# Tuning a minibinder against BrxF, change by change

The surface that this binder covers on BrxF, a bacterial P-loop-containing protein of the BREX-3 system, is mostly helical, with a few loop residues alongside. It mixes hydrophobic side chains with acidic and basic ones, so a partner has both shape and charge to match. All structures and outcomes here are computed predictions, untested by experiment.

Target sequence: MGTIIEISRLPDDAAMISRLLIYMKAIQKMHEPRSVSKPLAEALLACKPNRRSMKLEQIFNNVLDTLPDGAVIKDIDVMFNPDYKVDVLKILMASRKRKRYSVIWPGRCEEGKLIYGEEGFPDYKTYDIENYDITCVIGGYGK

Starting binder, 65 residues: MSADFEFDAEELRSATREERRRLVRRALAQGVPPADIILAVARIRARFPDGSLEEFFNLVSEARR

Predicted structure:
């Protein structure tokens, strides 16, 4: 279901990838990534604390709706707040069915897993890529 | 380059709740946008034993009153 490819093997302009593309880092050829941290944080600040978990997906979709079609987003870290008790990757994937976008992962990809945070901390999460309808793009760091 | 606000990670991690409140109030008084305070905490990658990004949401809301 989910796949991992090297960026050198990603089709350039000729293929429209229909599933969510997840990048590990910004690359030189990438359109200017749009930081979503500020609008997400502002919407969550405006939301009552006990409603943040249930509203997170709606808030995220509202932020995506302000961006151009095909936008590359970054800085989704606030979504991984463990108090929300949500599957962030499922939210990202479901939103791809509504709006064309891709995302820079704020973590790493190791041994078939997307990883956020560090072991031993409450926000640590791993996602088995094969269980999600996504494409992870690795390599090609433009630092 | 965007002028990203940052906390000192060790200062923030070792801070008491009252010290964290003071750090947040100082940042707001300096004109740091509330969202940038939240992002600065999130960028430290949750090295707090209690994982309290929600604490900073609450501190920011408290200080904005």
């Amino acid at each position: 279901m989910g796949t991992i490819i090297e960026i050198s093997r990603l089709p350039d302009d000729a293929a429209m990838i229909s599933r969510l593309l997840i990048y590990m880092k910004a690359i030189q050829k990438m359109h200017e990534p749009r930081s979503v941290s500020k609008p997400l944080a502002e919407a969550l600040l405006a939301c009552k604390p006990n409603r943040r978990s249930m509203k997170l997906e709606q808030i995220f979709n509202n932020v995506l709706d302000t961006l151009p079609d095909g936008a590359v987003i970054k800085d989704i870290d606030v979504m991984f707040n463990p108090d929300y008790k949500v599957d962030v990757l499922k939210i990202l994937m479901a939103s791809r069915k509504r709006k064309r976008y891709s995302v820079i992962w704020p973590g790493r990809c190791e041994e078939g897993k997307l990883i956020y945070g560090e072991e031993g901390f409450p926000d640590y999460k791993t996602y088995d890529i094969e269980n999600y309808d996504i494409t992870c793009v690795i390599g090609g760091y433009g630092k | 380059m965007s002028a990203d606000f940052e906390f000192d990670a060790e200062e923030l991690r070792s801070a008491t709740r009252e010290e964290r409140r003071r750090l947040v109030r100082r940042a707001l008084a300096q004109g740091v946008p509330p969202a940038d305070i939240i992002l600065a905490v999130a960028r430290i990658r949750a090295r707090f034993p209690d994982g309290s990004l929600e604490e900073f949401f609450n501190l920011v809301s408290e200080a904005r009153r």

The starting binder meets the target through helices 3 and 4. Each round changes the parent, the best design so far, and is judged against it.

## Round 1: D36S

With D36S in helix 3, computed binding stays about level, and the parent is retained. The binder's aspartate forms a salt bridge with target K38, whereas the neutral serine finds no lasting partner. New packing may offset the loss: binder L39 meets target D77, and binder A42 meets target D77 and V78.

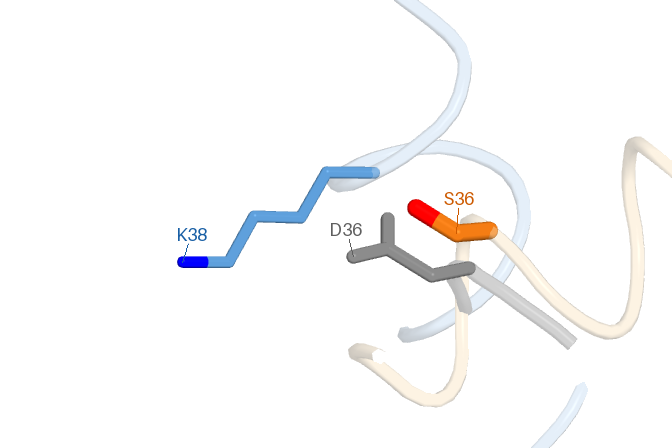
D36S beside target K38, with the old side chain in gray, the new one in orange and the target residue in blue. In every panel, a dashed line is a polar contact in that particular model; the discussion ignores those that don't recur across predictions.

## Round 2: R47L

R47L, also in helix 3, is neither favored nor disfavored by the calculation and is set aside. The long arginine lies against target F121, a contact the shorter leucine does not maintain. That contact therefore seems to contribute little.

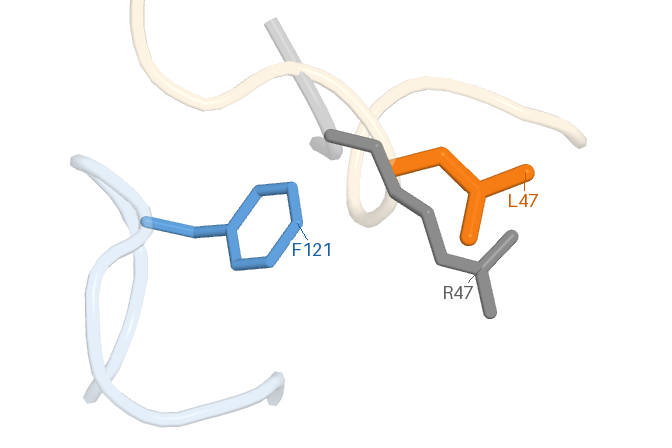
R47L shown with target F121.

## Round 3: G51M

The loop change G51M matches the parent in silico and is not adopted. Glycine only grazes target P122, and methionine settles on no partner despite its length. The binder shifts, gaining a salt bridge from its R45 to target D123 while its R47 leaves target F121, apparently an even exchange.

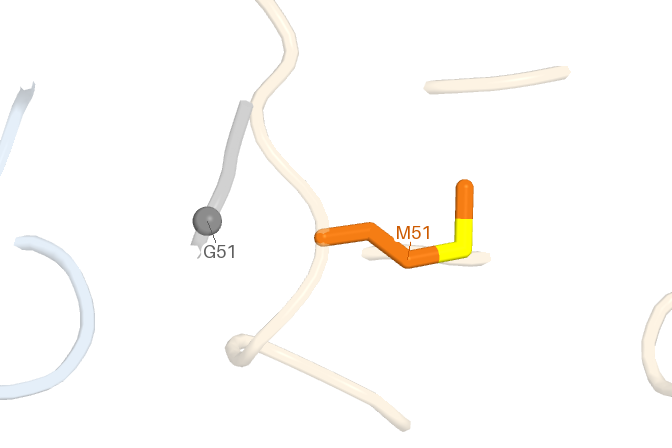
G51M with the old binder laid onto the new pose and no target residue near enough to draw.

## Round 4: A46Y, R47M, E54M and V60F

When A46Y and R47M in helix 3 join E54M and V60F in helix 4, computed binding goes down sharply. The parent stays.

The variant cannot be placed reliably on the target, so only the old contacts offer clues. Binder E54 makes a salt bridge to target R52 and a hydrogen bond to target N81, polar interactions that methionine is ill equipped to replace. Binder V60 rests on target L45, where phenylalanine may be too bulky, and binder A46 and R47 lie by target F121. Losing the glutamate is a plausible cause, but no single change can be blamed.

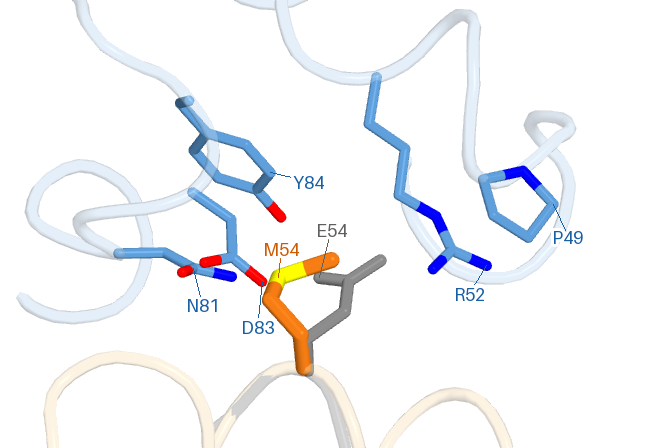
E54M with the variant laid onto the earlier pose, among target P49, R52, N81, D83 and Y84.

## Round 5: F48T

By the score, the loop change F48T is equivalent to the parent, which remains. Phenylalanine only brushes target F121 and P122, and threonine still brushes the proline. An aromatic ring so lightly engaged probably adds little to the interface.

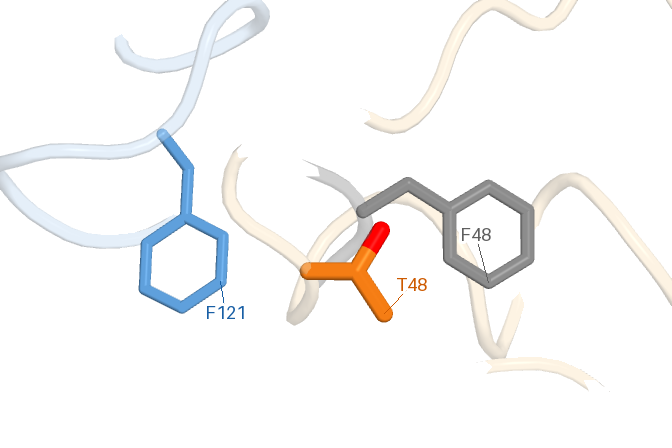
F48T next to target F121.

## Round 6: P49W

P49W, in the same loop, leaves computed binding essentially unchanged and is dropped. The binder's proline skims target P122, and the much larger tryptophan merely skims target F121 and P122. Binder R45 gains packing on target D123 as binder R47 loses target F121. The added bulk seems to find no snug site.

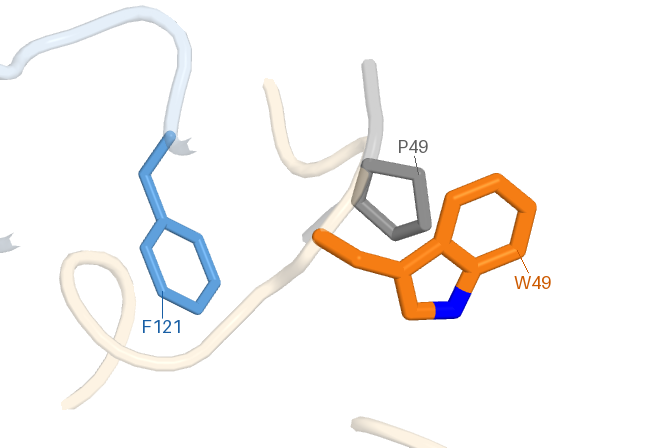
Binder change P49W next to target F121.

## Round 7: A46K

A46K in helix 3 outperforms the parent in silico and is carried forward. Both alanine and lysine make only glancing contact with target F121, so the local contacts do not explain the gain. Elsewhere, binder N58 gains a hydrogen bond to target R52, and binder R47 comes off target F121. The benefit may be indirect, through a small adjustment in how the helices sit.

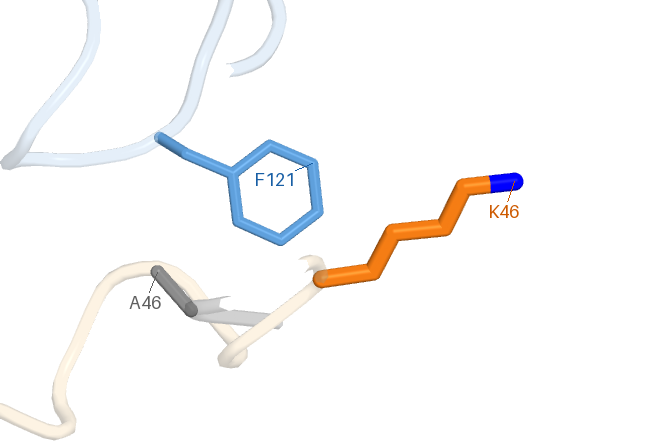
A46K near target F121, with the old binder laid onto the new pose.

## Round 8: I38L

For I38L in helix 3, the calculation shows no clear preference, so isoleucine stays. It packs against target A41 and L45, while the differently branched leucine keeps only the latter. The salt bridge from binder D36 to target K38 also disappears. Possibly in compensation, binder L39 and A42 reach target D77, and binder R43 pairs with target D75.

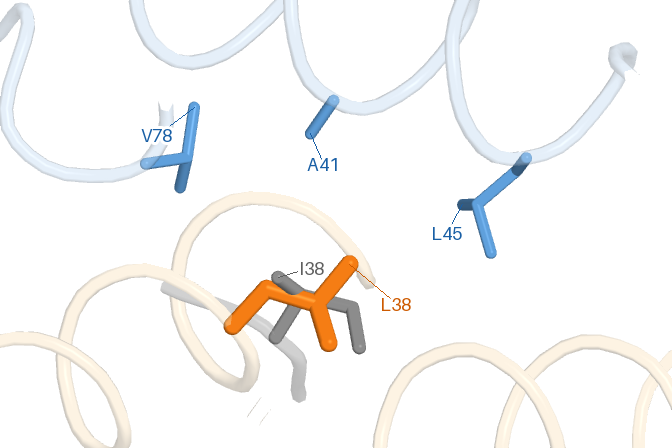
I38L among target A41, L45 and V78.

## Round 9: A42E

A42E in helix 3 performs about like the parent in silico and is not kept. Alanine has no regular partner, whereas the new glutamate rests against target D77 and hydrogen-bonds to target Y116. Repulsion between the two neighboring acids may cancel the value of these contacts.

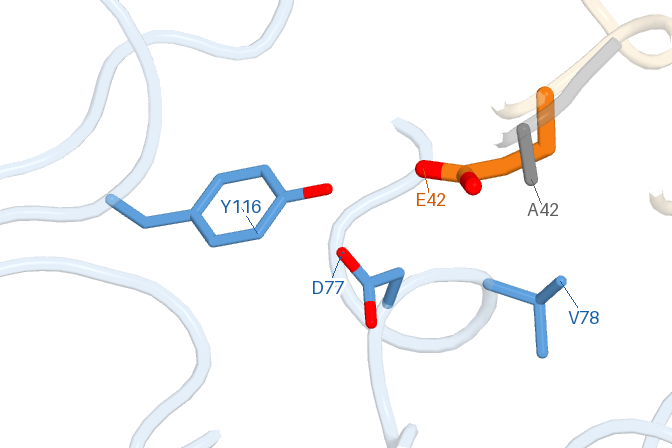
Binder change A42E with target D77, V78 and Y116.

## Round 10: A3E

After A3E, in the binder's N-terminal loop, computed binding holds steady and the parent stands. Neither residue has a persistent target contact, which fits a position outside the interface.

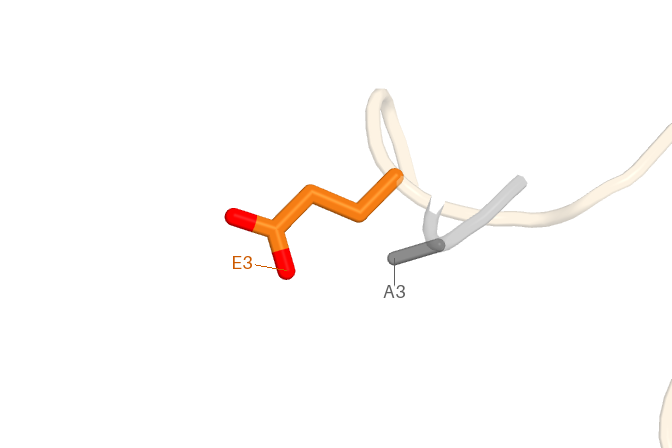
A3E, with no target residue close enough to show.

## Round 11: L39R

L39R in helix 3 roughly ties with the parent by the score and is left behind. Leucine covers target S37, K38 and A41, but arginine retains only the serine. Binder N58 loses its hydrogen bond to target R52. Other contacts may make up the difference: binder K46 hydrogen-bonds to the backbone of target P106 and touches target G117, while binder L53 meets target N81.

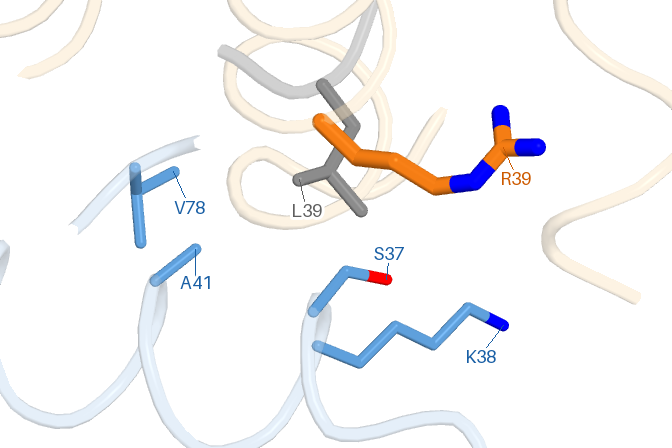
L39R among target S37, K38, A41 and V78.

## Round 12: L39E, R45Y, F48D and F57N

The combination of L39E and R45Y in helix 3, F48D in the loop and F57N in helix 4 is disfavored by the calculation and discarded.

The binder docks differently. In the parent, its F57 lies against target L44, L45 and R52; the asparagine instead hydrogen-bonds to target S37 and contacts target D75. Binder position 39 leaves target S37, K38 and A41, binder D48 finds target K38, and binder position 45 stays unengaged. Making hydrophobic interface residues polar plausibly undermines the original fit, although the individual effects cannot be separated.

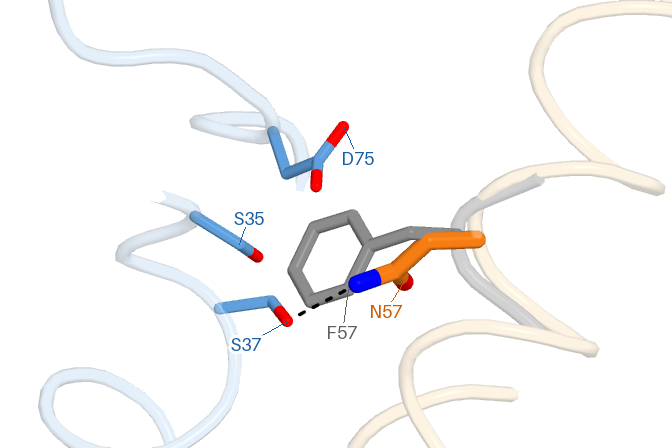
F57N with target S35, S37 and D75, the old binder laid onto the new pose.

## Round 13: F57L

With F57L in helix 4, computed binding goes up, and the variant becomes the parent. Leucine touches the same target residues as phenylalanine: L44, L45 and R52. Since the partners are unchanged, the likely difference is fit, with a smaller side chain settling more comfortably while keeping the patch hydrophobic.

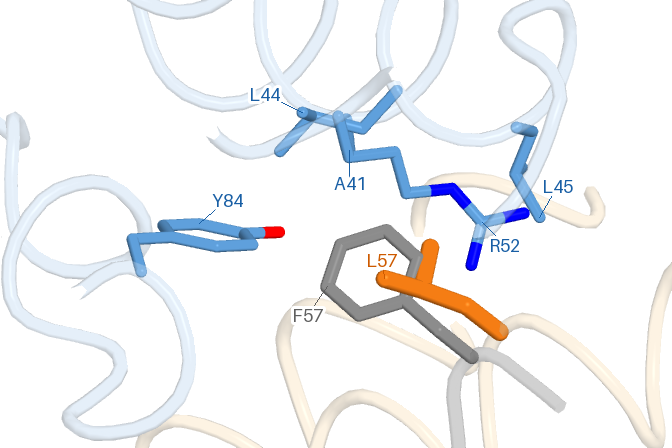
F57L surrounded by target A41, L44, L45, R52 and Y84.

## Round 14: F48V

The loop change F48V makes no appreciable difference in silico, so the parent continues. Valine gives up a faint contact with target F121. As with threonine in round 5, the ring appears dispensable.

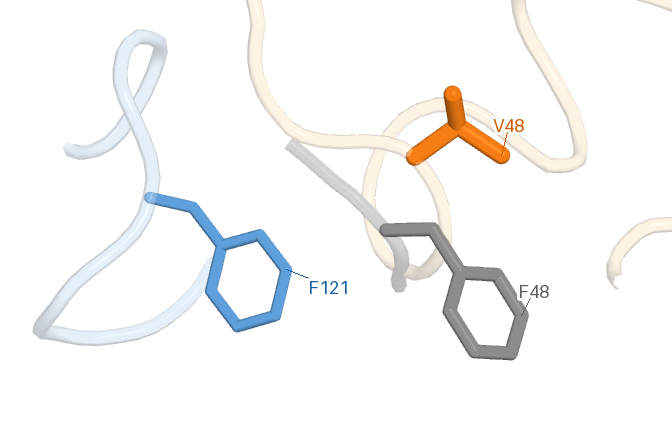
F48V beside target F121.

## Round 15: R45L and K46R

Together, R45L and K46R in helix 3 underperform in silico and are rejected. In the current parent, binder K46 forms a salt bridge with target D77 and lies against target Y116. Arginine keeps the charge but only grazes target F121 and D123. At binder position 45, leucine loses light contacts with target N81, P82, F121 and D123, and binder L39 slips off target K38 and A41. The missing salt bridge is a reasonable suspect, though either change could be responsible.

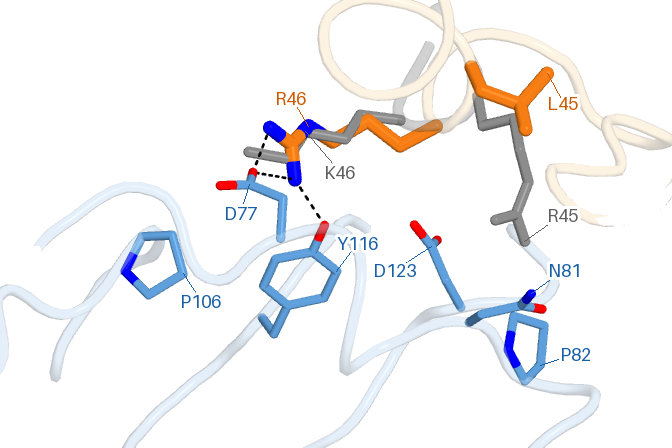
K46R and R45L with target D77, N81, P82, P106, Y116 and D123.

## Round 16: G51I

G51I in the loop is superior by the score and enters the parent. Neither residue holds a target contact. Binder S61 gains a hydrogen bond to target R52, while binder L39 and K46 lose packing on target A41 and Y116, respectively. These exchanges offer no clear explanation. Isoleucine, branched close to the backbone, may restrain the loop in a way that methionine in round 3 does not, although the parents also differ.

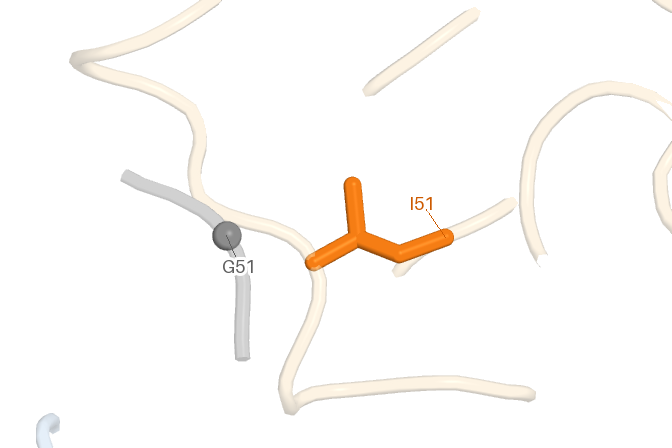
G51I, with no target residue within drawing distance.

## Round 17: A42V and S61A

Pairing A42V in helix 3 with S61A in helix 4 is favored by the calculation, and both are kept. Valine reaches target D77 without the repelling charge that glutamate brings in round 9. Binder A61 cannot keep serine's hydrogen bond to target R52, and binder E54 now presses against target D83 despite their like charges. The valine's packing may outweigh these costs, but neither change is tested alone.

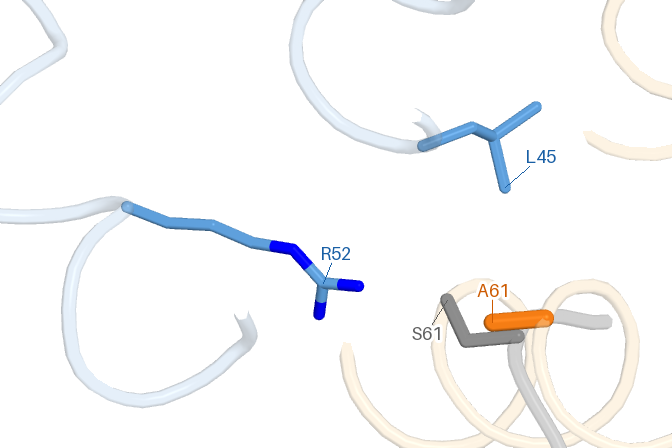
S61A near target L45 and R52.

## Round 18: M1P, P33E, I38V and F56L

With M1P and P33E in loops, I38V in helix 3 and F56L in helix 4, computed binding goes up, giving a new parent.

Binder E33 adds a salt bridge to target K38, although it also approaches the acidic target E42. Binder V38 preserves packing on target A41 and L45, and binder positions 1 and 56 remain unengaged. Further contacts form between binder P49 and target P122, binder L53 and target N81, and binder N58 and target P49. The salt bridge is an attractive explanation, but the credit belongs to the set.

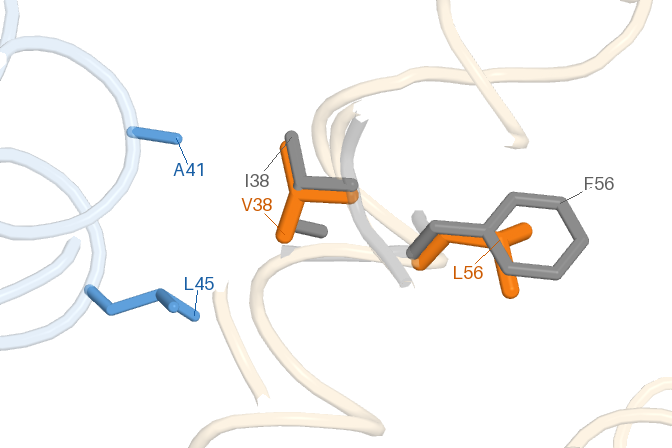
I38V and F56L with target A41 and L45.

## Round 19: L39T, V42H, L53N and A61P

The variant with L39T and V42H in helix 3 and L53N and A61P in helix 4 is far inferior by the score, and the parent is retained.

Contacts do form: binder T39 hydrogen-bonds to target S37, binder H42 lies against target D77 and V78, and binder N53 hydrogen-bonds to the backbone of target D77. However, binder position 53 loses target V78, binder V38 loses target L45, binder P49 loses target P122, and binder E54 no longer hydrogen-bonds to target Y84. Proline, lacking a backbone amide hydrogen, may also disturb helix 4. Lost hydrophobic packing and helix strain could both contribute.

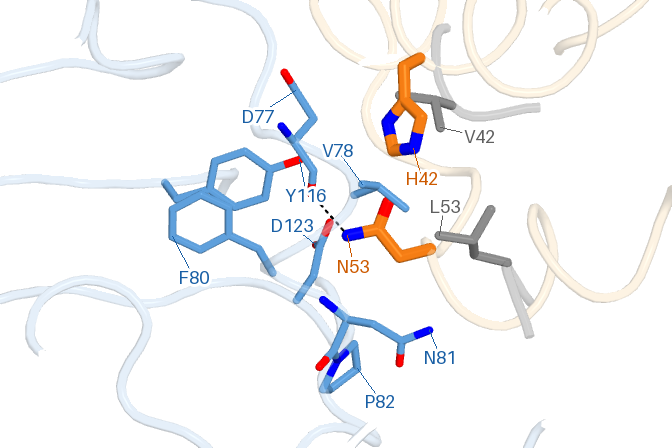
L53N and V42H among target D77, V78, F80, N81, P82, Y116 and D123.

## The resulting design

The best design comes from round 18 and is far superior to the start by the score, with a confidently predicted interface. It carries M1P, P33E, I38V, A42V, A46K, G51I, F56L, F57L and S61A.

Final sequence: PSADFEFDAEELRSATREERRRLVRRALAQGVEPADIVLAVVRIRKRFPDISLEELLNLVAEARR

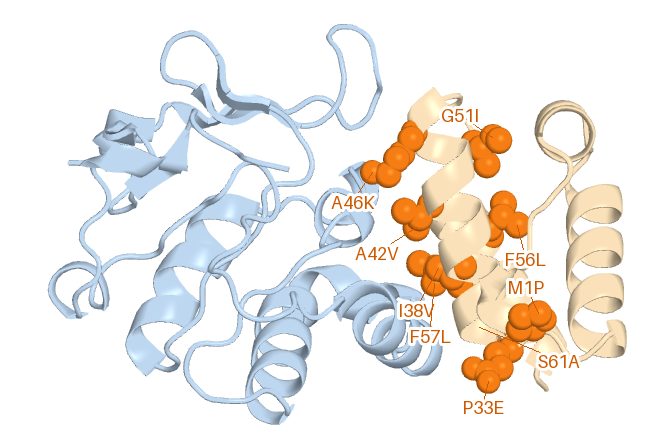
The final complex, with the target in pale blue, the binder in pale orange and side chains that differ from the start as orange spheres.

## What BrxF wants from a binder

The predictions favor a hydrophobic center built from modest aliphatic side chains. Binder V38, L57 and V60 gather around target L45, binder L53 covers target V78, and binder V42 rests on target D77. The clearest evidence is at binder position 57, where leucine alone improves on phenylalanine.

Around this center, the favored design supplies complementary charges. Binder E33 and D36 pair with target K38, and binder R45 and K46 pair with target D123 and D77, respectively. Binder E54 and N58 engage target R52, with the glutamate also hydrogen-bonding to target N81 and Y84. Lysine at binder position 46 helps on its own, as does isoleucine at loop position 51, whereas binder D36, R47 and F48 tolerate the single replacements tried.

The calculation disfavors combinations that make binder position 53 or 57 polar, remove E54, replace R45 and K46 together, or put proline in helix 4. Each warning comes from grouped changes, so none is proven individually. Taken together, the predictions favor preserving the hydrophobic center and its charged rim over trading them for new hydrogen bonds.